A protein surface that mixes greasy side chains with charged ones poses a double problem: a binder must cover the first without stranding the second away from water. The site considered here, on a DUF1508 domain-containing protein from Methylobacteriaceae, was such a surface, made up of strand, helix and loop residues.

The target sequence was: MASPHYVIRRSRSGRFNFTLLAEHGRINGVVVVPTENRSKEEVAQHAREKIRALAEDLNAVASRAALP

The starting binder, a 126-residue nanobody, was: QVQLVESGGGPVEAGGSLRLSCAASGRTASSYNMAWFRQAPGKEREFLSVLWSRSGSTSIADSVKGRFTMSRDPAKITVYLQMNGLKPEDTAVYYCAAFKGALIIIDGRVYNPIDWGQGTQVTVSS

In silico complex, binder last:
Amino acid sequence: MASPHYVIRRSRSGRFNFTLLAEHGRINGVVVVPTENRSKEEVAQHAREKIRALAEDLNAVASRAALP
Amino acid sequence: QVQLVESGGGPVEAGGSLRLSCAASGRTASSYNMAWFRQAPGKEREFLSVLWSRSGSTSIADSVKGRFTMSRDPAKITVYLQMNGLKPEDTAVYYCAAFKGALIIIDGRVYNPIDWGQGTQVTVSS
């Protein structure tokens, strides 16, 4: 195969695994984005946006003081 | 910006060992995390290891844990990748990388702003 950078296929599941590797540890997760009729770059941008949203939610939860 | 120069690649027989070096230079080079990646023909670059600038600790990919070890010259901004028990499937171009913060990988692709070296070829013969 000439390149592992495949064009996004119309019938793909839209699940994108991600890893955040940091000094403090790692997070593995998945985001789901629509891939039908979208370029690889558009899908990647959308996946990054979803990861950012997850990070904001995680930060909000983790920033709470001890629960009652 | 960080300038990176890899060295130490070359041919090696299966089961052998090789030590790669990456010399970093630049005004703030010591503040960057330093990492090793590799790219086999027809594949994406694969993360291997990182040395975290703040703590000096390392993280290593499961695929090479037990065979590869990353270290740093305590007096310099040079990092090493010690590769033992080499196999033909380790044949790849090995890249040094410098980046700040955490590493983001989505479906095998790195999305950080990365300063890359030019790479050094490792060829493992059977």

Nothing was measured experimentally; all structures and binding effects are computational predictions. Residues are numbered sequentially along each chain, without an antibody numbering scheme. The starting design had no reliably predicted position on the target, and it served as the current lead when the replacements began.

Round 1 tested Ile105→Glu in the binder's third complementarity-determining loop, CDR3. For this variant, the interface was predicted to bind about as before. Trading a branched hydrocarbon for a carboxylate left the nanobody without a dependable pose, so there were no contacts to compare. The starting design was retained.

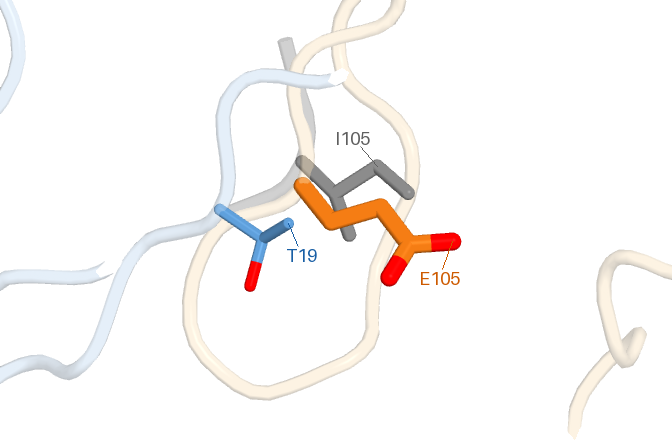
Ile105→Glu is shown with target Thr19, with the old side chain in gray, the new one in orange and the target in blue. Throughout, dashed lines are the polar contacts of just the one model drawn; the discussion ignores those that don't recur across predictions.

In round 2, the Tyr111→Ile variant, also in CDR3, showed essentially unchanged predicted binding. Neither the aromatic ring nor the smaller aliphatic group gave a settled complex, and the replacement was not kept. A tie between such uncertain models said little about the position.

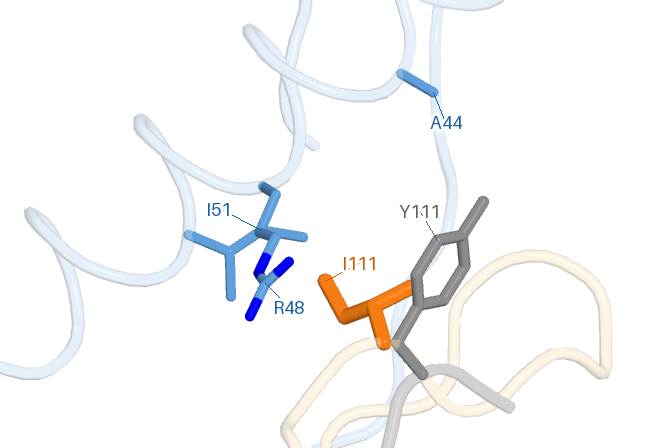
Tyr111→Ile is shown with target Ala44, Arg48 and Ile51.

Round 3 exchanged neighboring CDR3 residues, Leu103→Ile/Ile104→Leu. This variant was a keeper, predicted to bind far better, and became the current lead. A defined pose now emerged. Binder Ile103 lay against target Leu21 and formed a backbone-to-backbone hydrogen bond with it, while binder Leu104 touched Phe18 on a target strand and Ile51 on a helix.

Leucine and isoleucine are isomers, so the difference lay in shape. Isoleucine branches at the β-carbon and favors an extended backbone, whereas leucine branches one carbon farther out. The new order plausibly suited both pairing with the strand and reaching toward the helix, although neither replacement was tested alone.

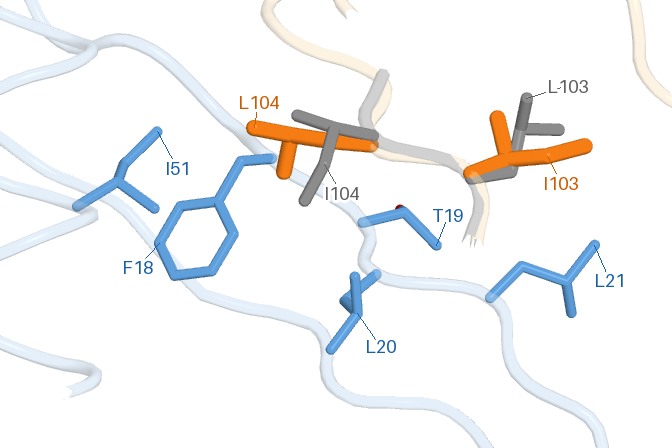
Leu103→Ile/Ile104→Leu is shown with target Phe18, Thr19, Leu20, Leu21 and Ile51.

Round 4 combined a CDR2 and a CDR3 replacement, Ser55→His/Leu104→Gly. The resulting interface was predicted to bind far worse, and the variant was discarded. In the current lead, Ser55 hydrogen-bonded to target Glu23 and Leu104 covered target Phe18 and Ile51; the variant could not be placed reliably. Glycine removed the hydrophobic side chain entirely, but the bulkier histidine may also have contributed.

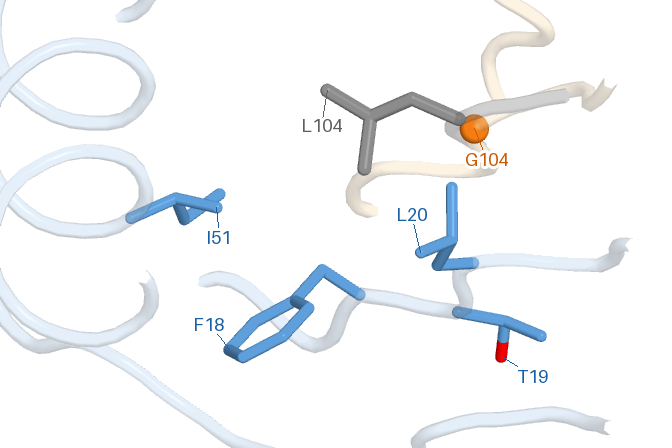
Leu104→Gly is shown with target Phe18, Thr19, Leu20 and Ile51.

In round 5, the Ile105→Leu variant showed greatly reduced predicted binding and was rejected. Ile105 had made a main-chain hydrogen bond with target Thr19, and with leucine the pose became uncertain. Leucine offers the same backbone groups, so that contact did not explain the loss. This particular lead may have been sensitive to small changes in conformational preference.

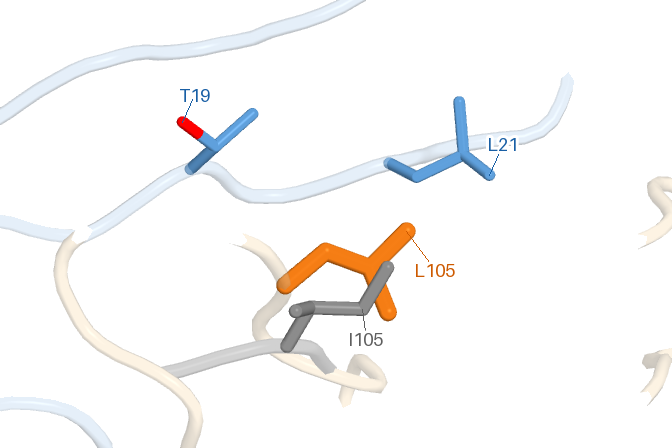
Ile105→Leu is shown with target Thr19 and Leu21.

Round 6 introduced Ala102→Phe in CDR3. This variant was dropped, its predicted binding being far worse. The alanine had rested against target Leu20 and Ala22, whereas phenylalanine gave no credible docked structure. Nonpolar neighbors might seem to invite a larger hydrophobe, but there was probably too little room for a rigid ring.

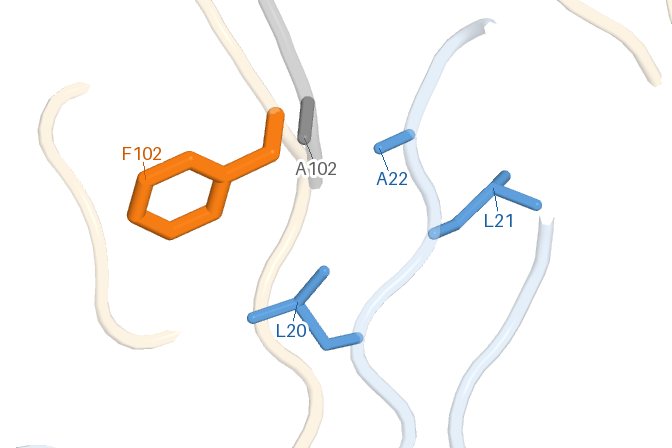
Ala102→Phe is shown with target Leu20, Leu21 and Ala22.

For the Ala102→Ile/Tyr111→Arg variant of round 7, the interface was predicted to bind far worse, and the current lead stood. Ala102 had touched target Leu20 and Ala22, and Tyr111 had lain against target Arg48; the variant had no stable placement. Crowding at position 102 and repulsion between the arginines were both possible, and this round could not separate them.

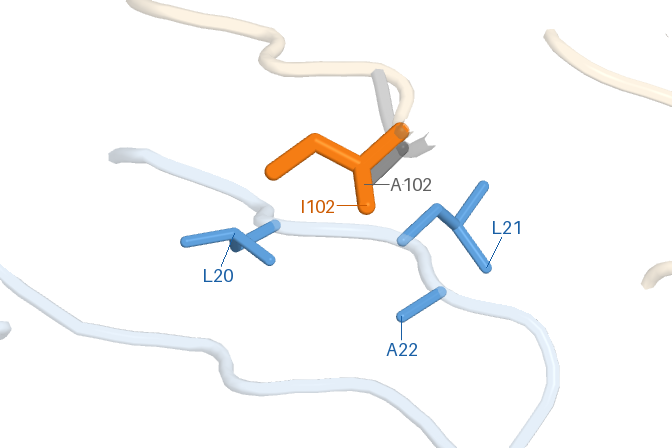
Ala102→Ile is shown with target Leu20, Leu21 and Ala22.

In round 8, the Leu104→Glu variant showed a large reduction in predicted binding and was set aside. The defined pose disappeared, along with the leucine's contacts to target Phe18 and Ile51. A carboxylate is costly to strip of water, and these nonpolar residues could offer it no compensation. This single replacement supported a need for hydrophobic character at position 104.

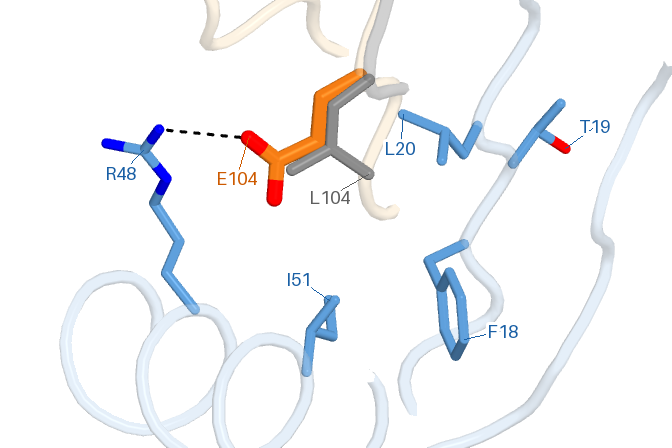
Leu104→Glu is shown with target Phe18, Thr19, Leu20, Arg48 and Ile51.

Round 9 tested Ala102→Ile alone. It was dropped, with far worse predicted binding. The alanine's fit against target Leu20 and Ala22 again gave way to an uncertain pose, probably because a branched side chain was too wide there. This replacement was therefore sufficient to account for round 7, leaving the effect of arginine at position 111 unknown.

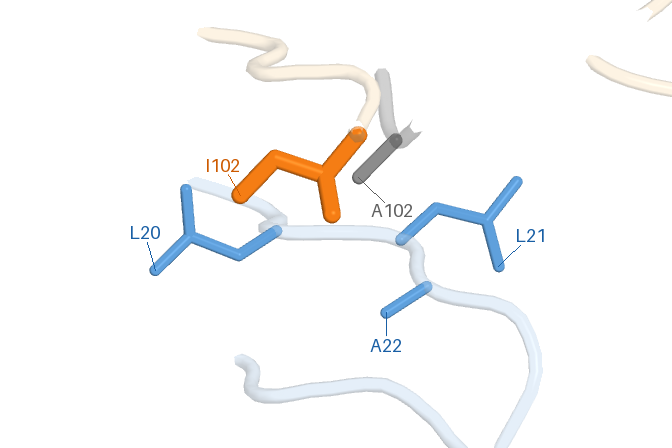
Ala102→Ile is shown with target Leu20, Leu21 and Ala22.

For the Asn112→Gly variant of round 10, the interface was predicted to bind better, and this design became the current lead. Neither residue at this CDR3 position touched the target consistently, so direct contacts did not explain the gain. Glycine permits backbone angles that other residues disfavor and may have eased the loop into its bound shape.

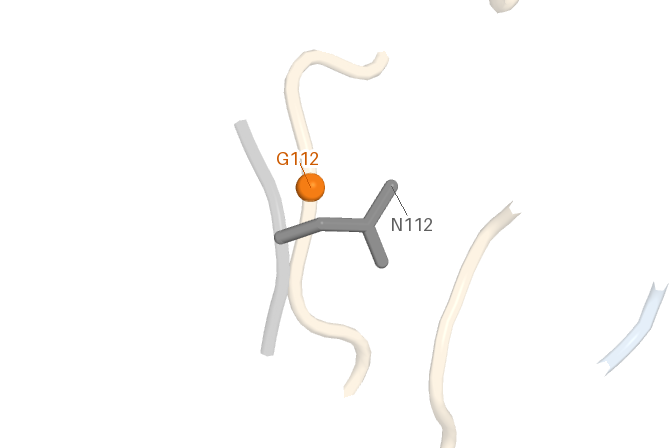
Asn112→Gly is shown, with no target residue close enough to be drawn.

In round 11, the Ala102→Met variant showed reduced predicted binding and was not kept. Alanine in the current lead touched target Ala22, while methionine touched both Ala22 and Leu20, so broader contact brought no benefit. The pose survived, perhaps because methionine is flexible or because the lead had changed. All the substitutes tried here were consistent with a space best suited to a small residue.

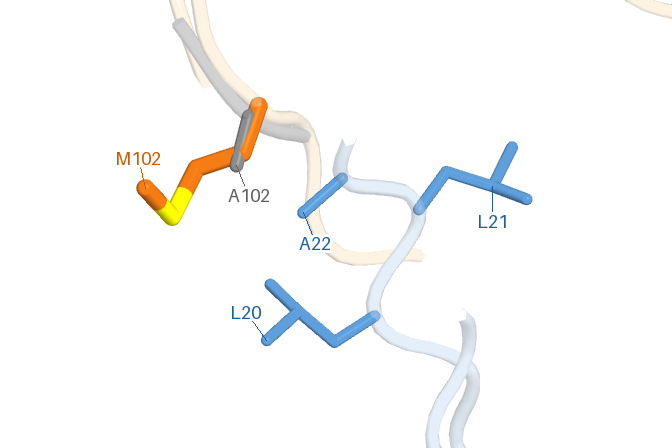
Ala102→Met is shown with target Leu20, Leu21 and Ala22.

Round 12 introduced Pro113→Asp in CDR3. This variant was predicted to bind better and was kept as the current lead. Neither proline nor aspartate made a lasting target contact, but the interface shifted elsewhere. Binder Ile106 gained contact with target Ala47 and Arg48, and binder Arg109 with target Ala44, while binder Tyr111 lost a hydrogen bond to Arg48. Removing proline's ring constraint may have let the loop settle against the helix.

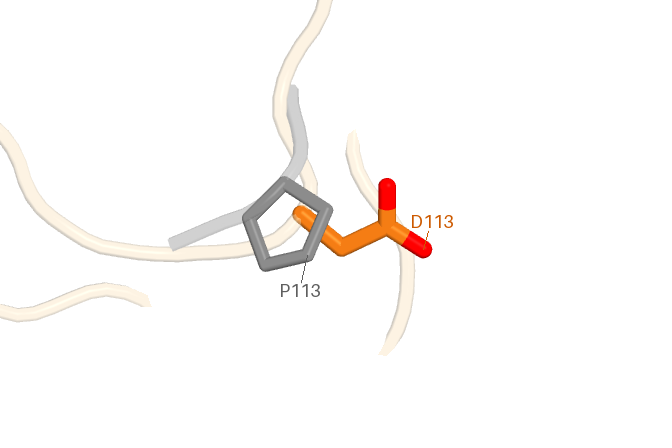
Pro113→Asp is shown, with no target residue close enough to be drawn.

For the Arg109→Asn variant of round 13, the interface was predicted to bind much the same, so arginine was retained. This CDR3 residue had formed a salt bridge with target Glu41 and touched Ala44; asparagine made no persistent contact. Binder Ile105 and Ile106 also lost touch with target Leu21 and Ala47, respectively, while binder Val50 reached Leu21 and Tyr111 regained its hydrogen bond to Arg48. Either these shifts compensated, or the salt bridge contributed little, as is common for ion pairs exposed to water.

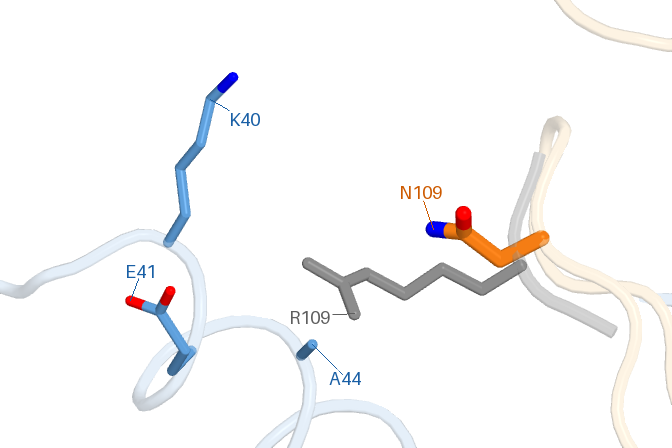
Arg109→Asn is shown with target Lys40, Glu41 and Ala44.

In round 14, the Ile103→Met/Leu104→Thr variant showed sharply reduced predicted binding and was rejected. Ile103 had paired with and rested on target Leu21, and Leu104 had contacted Phe18 and Ile51, but the variant had no trustworthy pose. Methionine lacks β-branching, and threonine is shorter and more polar than leucine. Either change could have been responsible.

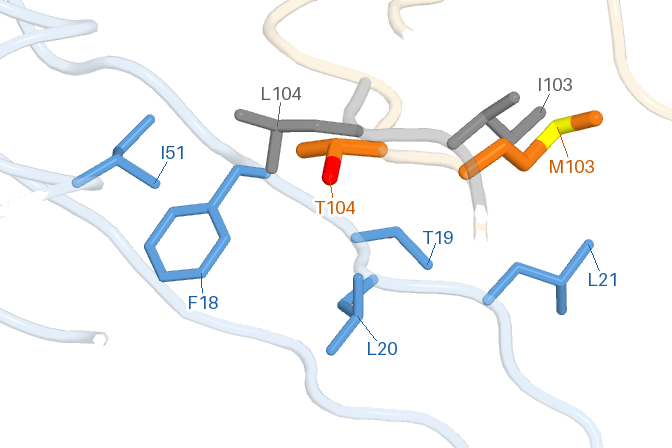
Ile103→Met/Leu104→Thr is shown with target Phe18, Thr19, Leu20, Leu21 and Ile51.

Round 15 tested Trp52→Ile in CDR2. The variant was dropped, as it was predicted to bind worse. Tryptophan had spanned target Leu21, Ala22 and Glu23, whereas isoleucine reached only Glu23. Binder Ser55 lost its hydrogen bonding to Glu23, and binder Asp107 its side-chain bond to the backbone of target Asn17. New contacts from binder Val50 and Phe99 to target Leu21, and from binder Ser59 to target Arg26, evidently did not compensate. The broad indole ring probably both covered the strand and positioned its own neighbors.

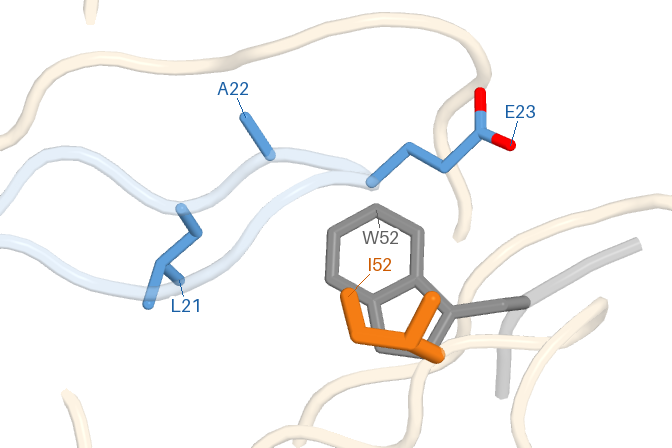
Trp52→Ile is shown with target Leu21, Ala22 and Glu23.

For the Ser55→Ala/Ile105→Lys variant of round 16, the interface was predicted to bind worse, and the current lead was unchanged. Both positions kept their backbone hydrogen bonds, to target Glu23 and Thr19, respectively. However, alanine lacked the hydroxyl that had bonded to Glu23, and lysine lost the isoleucine's contact with target Leu21. The penalty could not be assigned to either alone.

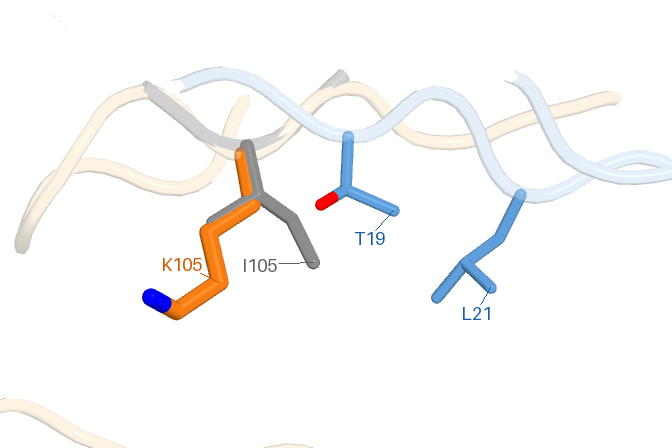
Ile105→Lys is shown with target Thr19 and Leu21.

In round 17, the Ser59→Asp/Ile105→Leu variant showed about the same predicted binding and was not adopted. Position 59, in CDR2, only grazed target Arg26 with either side chain, and no salt bridge formed. Leu105 preserved the backbone bond to target Thr19 and leaned on Thr19 instead of Leu21. The contrast with round 5 suggested that context mattered: the intervening changes at positions 112 and 113, or the accompanying aspartate, may have made leucine tolerable.

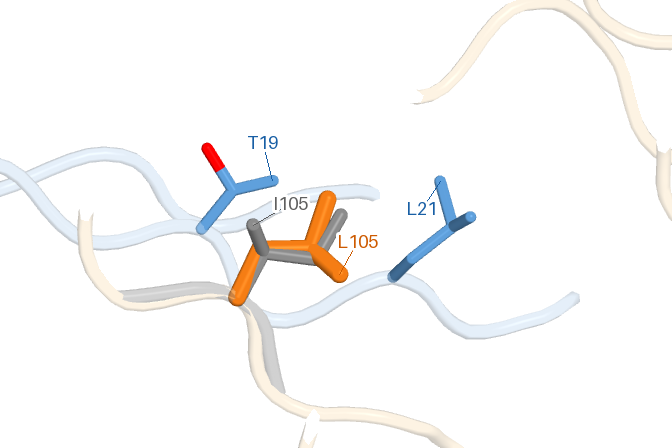
Ile105→Leu is shown with target Thr19 and Leu21.

Round 18 introduced Asp107→Gly in CDR3. It brought neither a clear gain nor a clear loss in predicted binding, and aspartate was retained. Glycine gave up the contact with target Phe16 and the side-chain bond to the Asn17 backbone, but kept the main-chain bond to Asn17. Binder Val50 gained contact with target Leu21, while Ile105 lost it and Ile106 left target Ala47. Backbone pairing appeared to matter more here than the side chain.

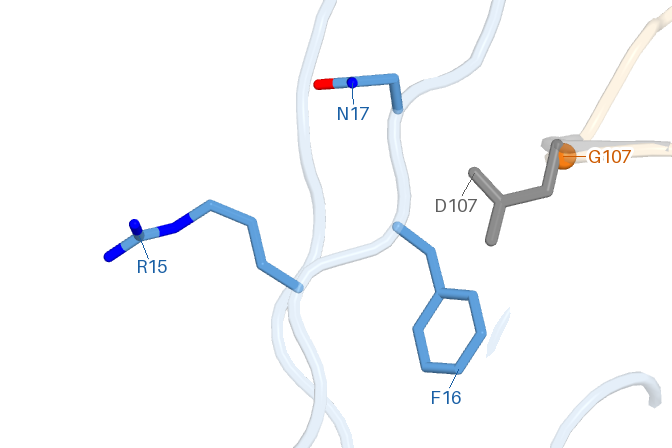
Asp107→Gly is shown with target Arg15, Phe16 and Asn17.

The best design was thus the lead from round 12, carrying Leu103→Ile/Ile104→Leu/Asn112→Gly/Pro113→Asp. It was predicted to bind far better than the starting nanobody, although confidence in its modelled interface was only moderate.

Its sequence was: QVQLVESGGGPVEAGGSLRLSCAASGRTASSYNMAWFRQAPGKEREFLSVLWSRSGSTSIADSVKGRFTMSRDPAKITVYLQMNGLKPEDTAVYYCAAFKGAILIIDGRVYGDIDWGQGTQVTVSS

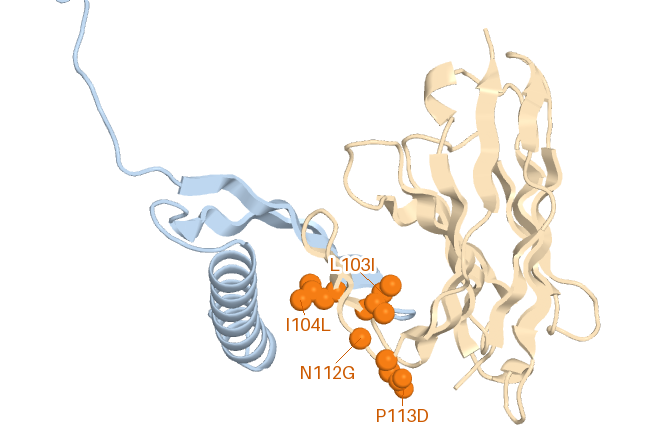
The whole final complex is shown with the target in pale blue, the binder in pale orange and the side chains that differ from the start as orange spheres.

The predictions favored a binder that laid CDR3 along the target strand, with the backbones of binder residues 103, 105 and 107 bonded to target Leu21, Thr19 and Asn17. Hydrophobic side chains completed this arrangement: Ile103 and Ile105 on target Leu21, Leu104 on Phe18 and Ile51, and Ile106 on Ala47, Arg48 and Ile51. Outside CDR3, a large aromatic at position 52 was favored over target Leu21 through Glu23. Framework Phe47 on Leu21, Ser55 bonded to Glu23 and Tyr111 on Arg48 also belonged to the interface, though their individual worth was not established.

The models further favored a small residue at position 102, and glycine and aspartate at the noncontacting positions 112 and 113, while the charged side chains at 107 and 109 appeared individually dispensable. They argued against added bulk at 102, a negative charge at 104 and a smaller aliphatic residue at 52, and they suggested caution in altering the branched hydrophobes from 103 to 105, where even an isomer could change the predicted outcome.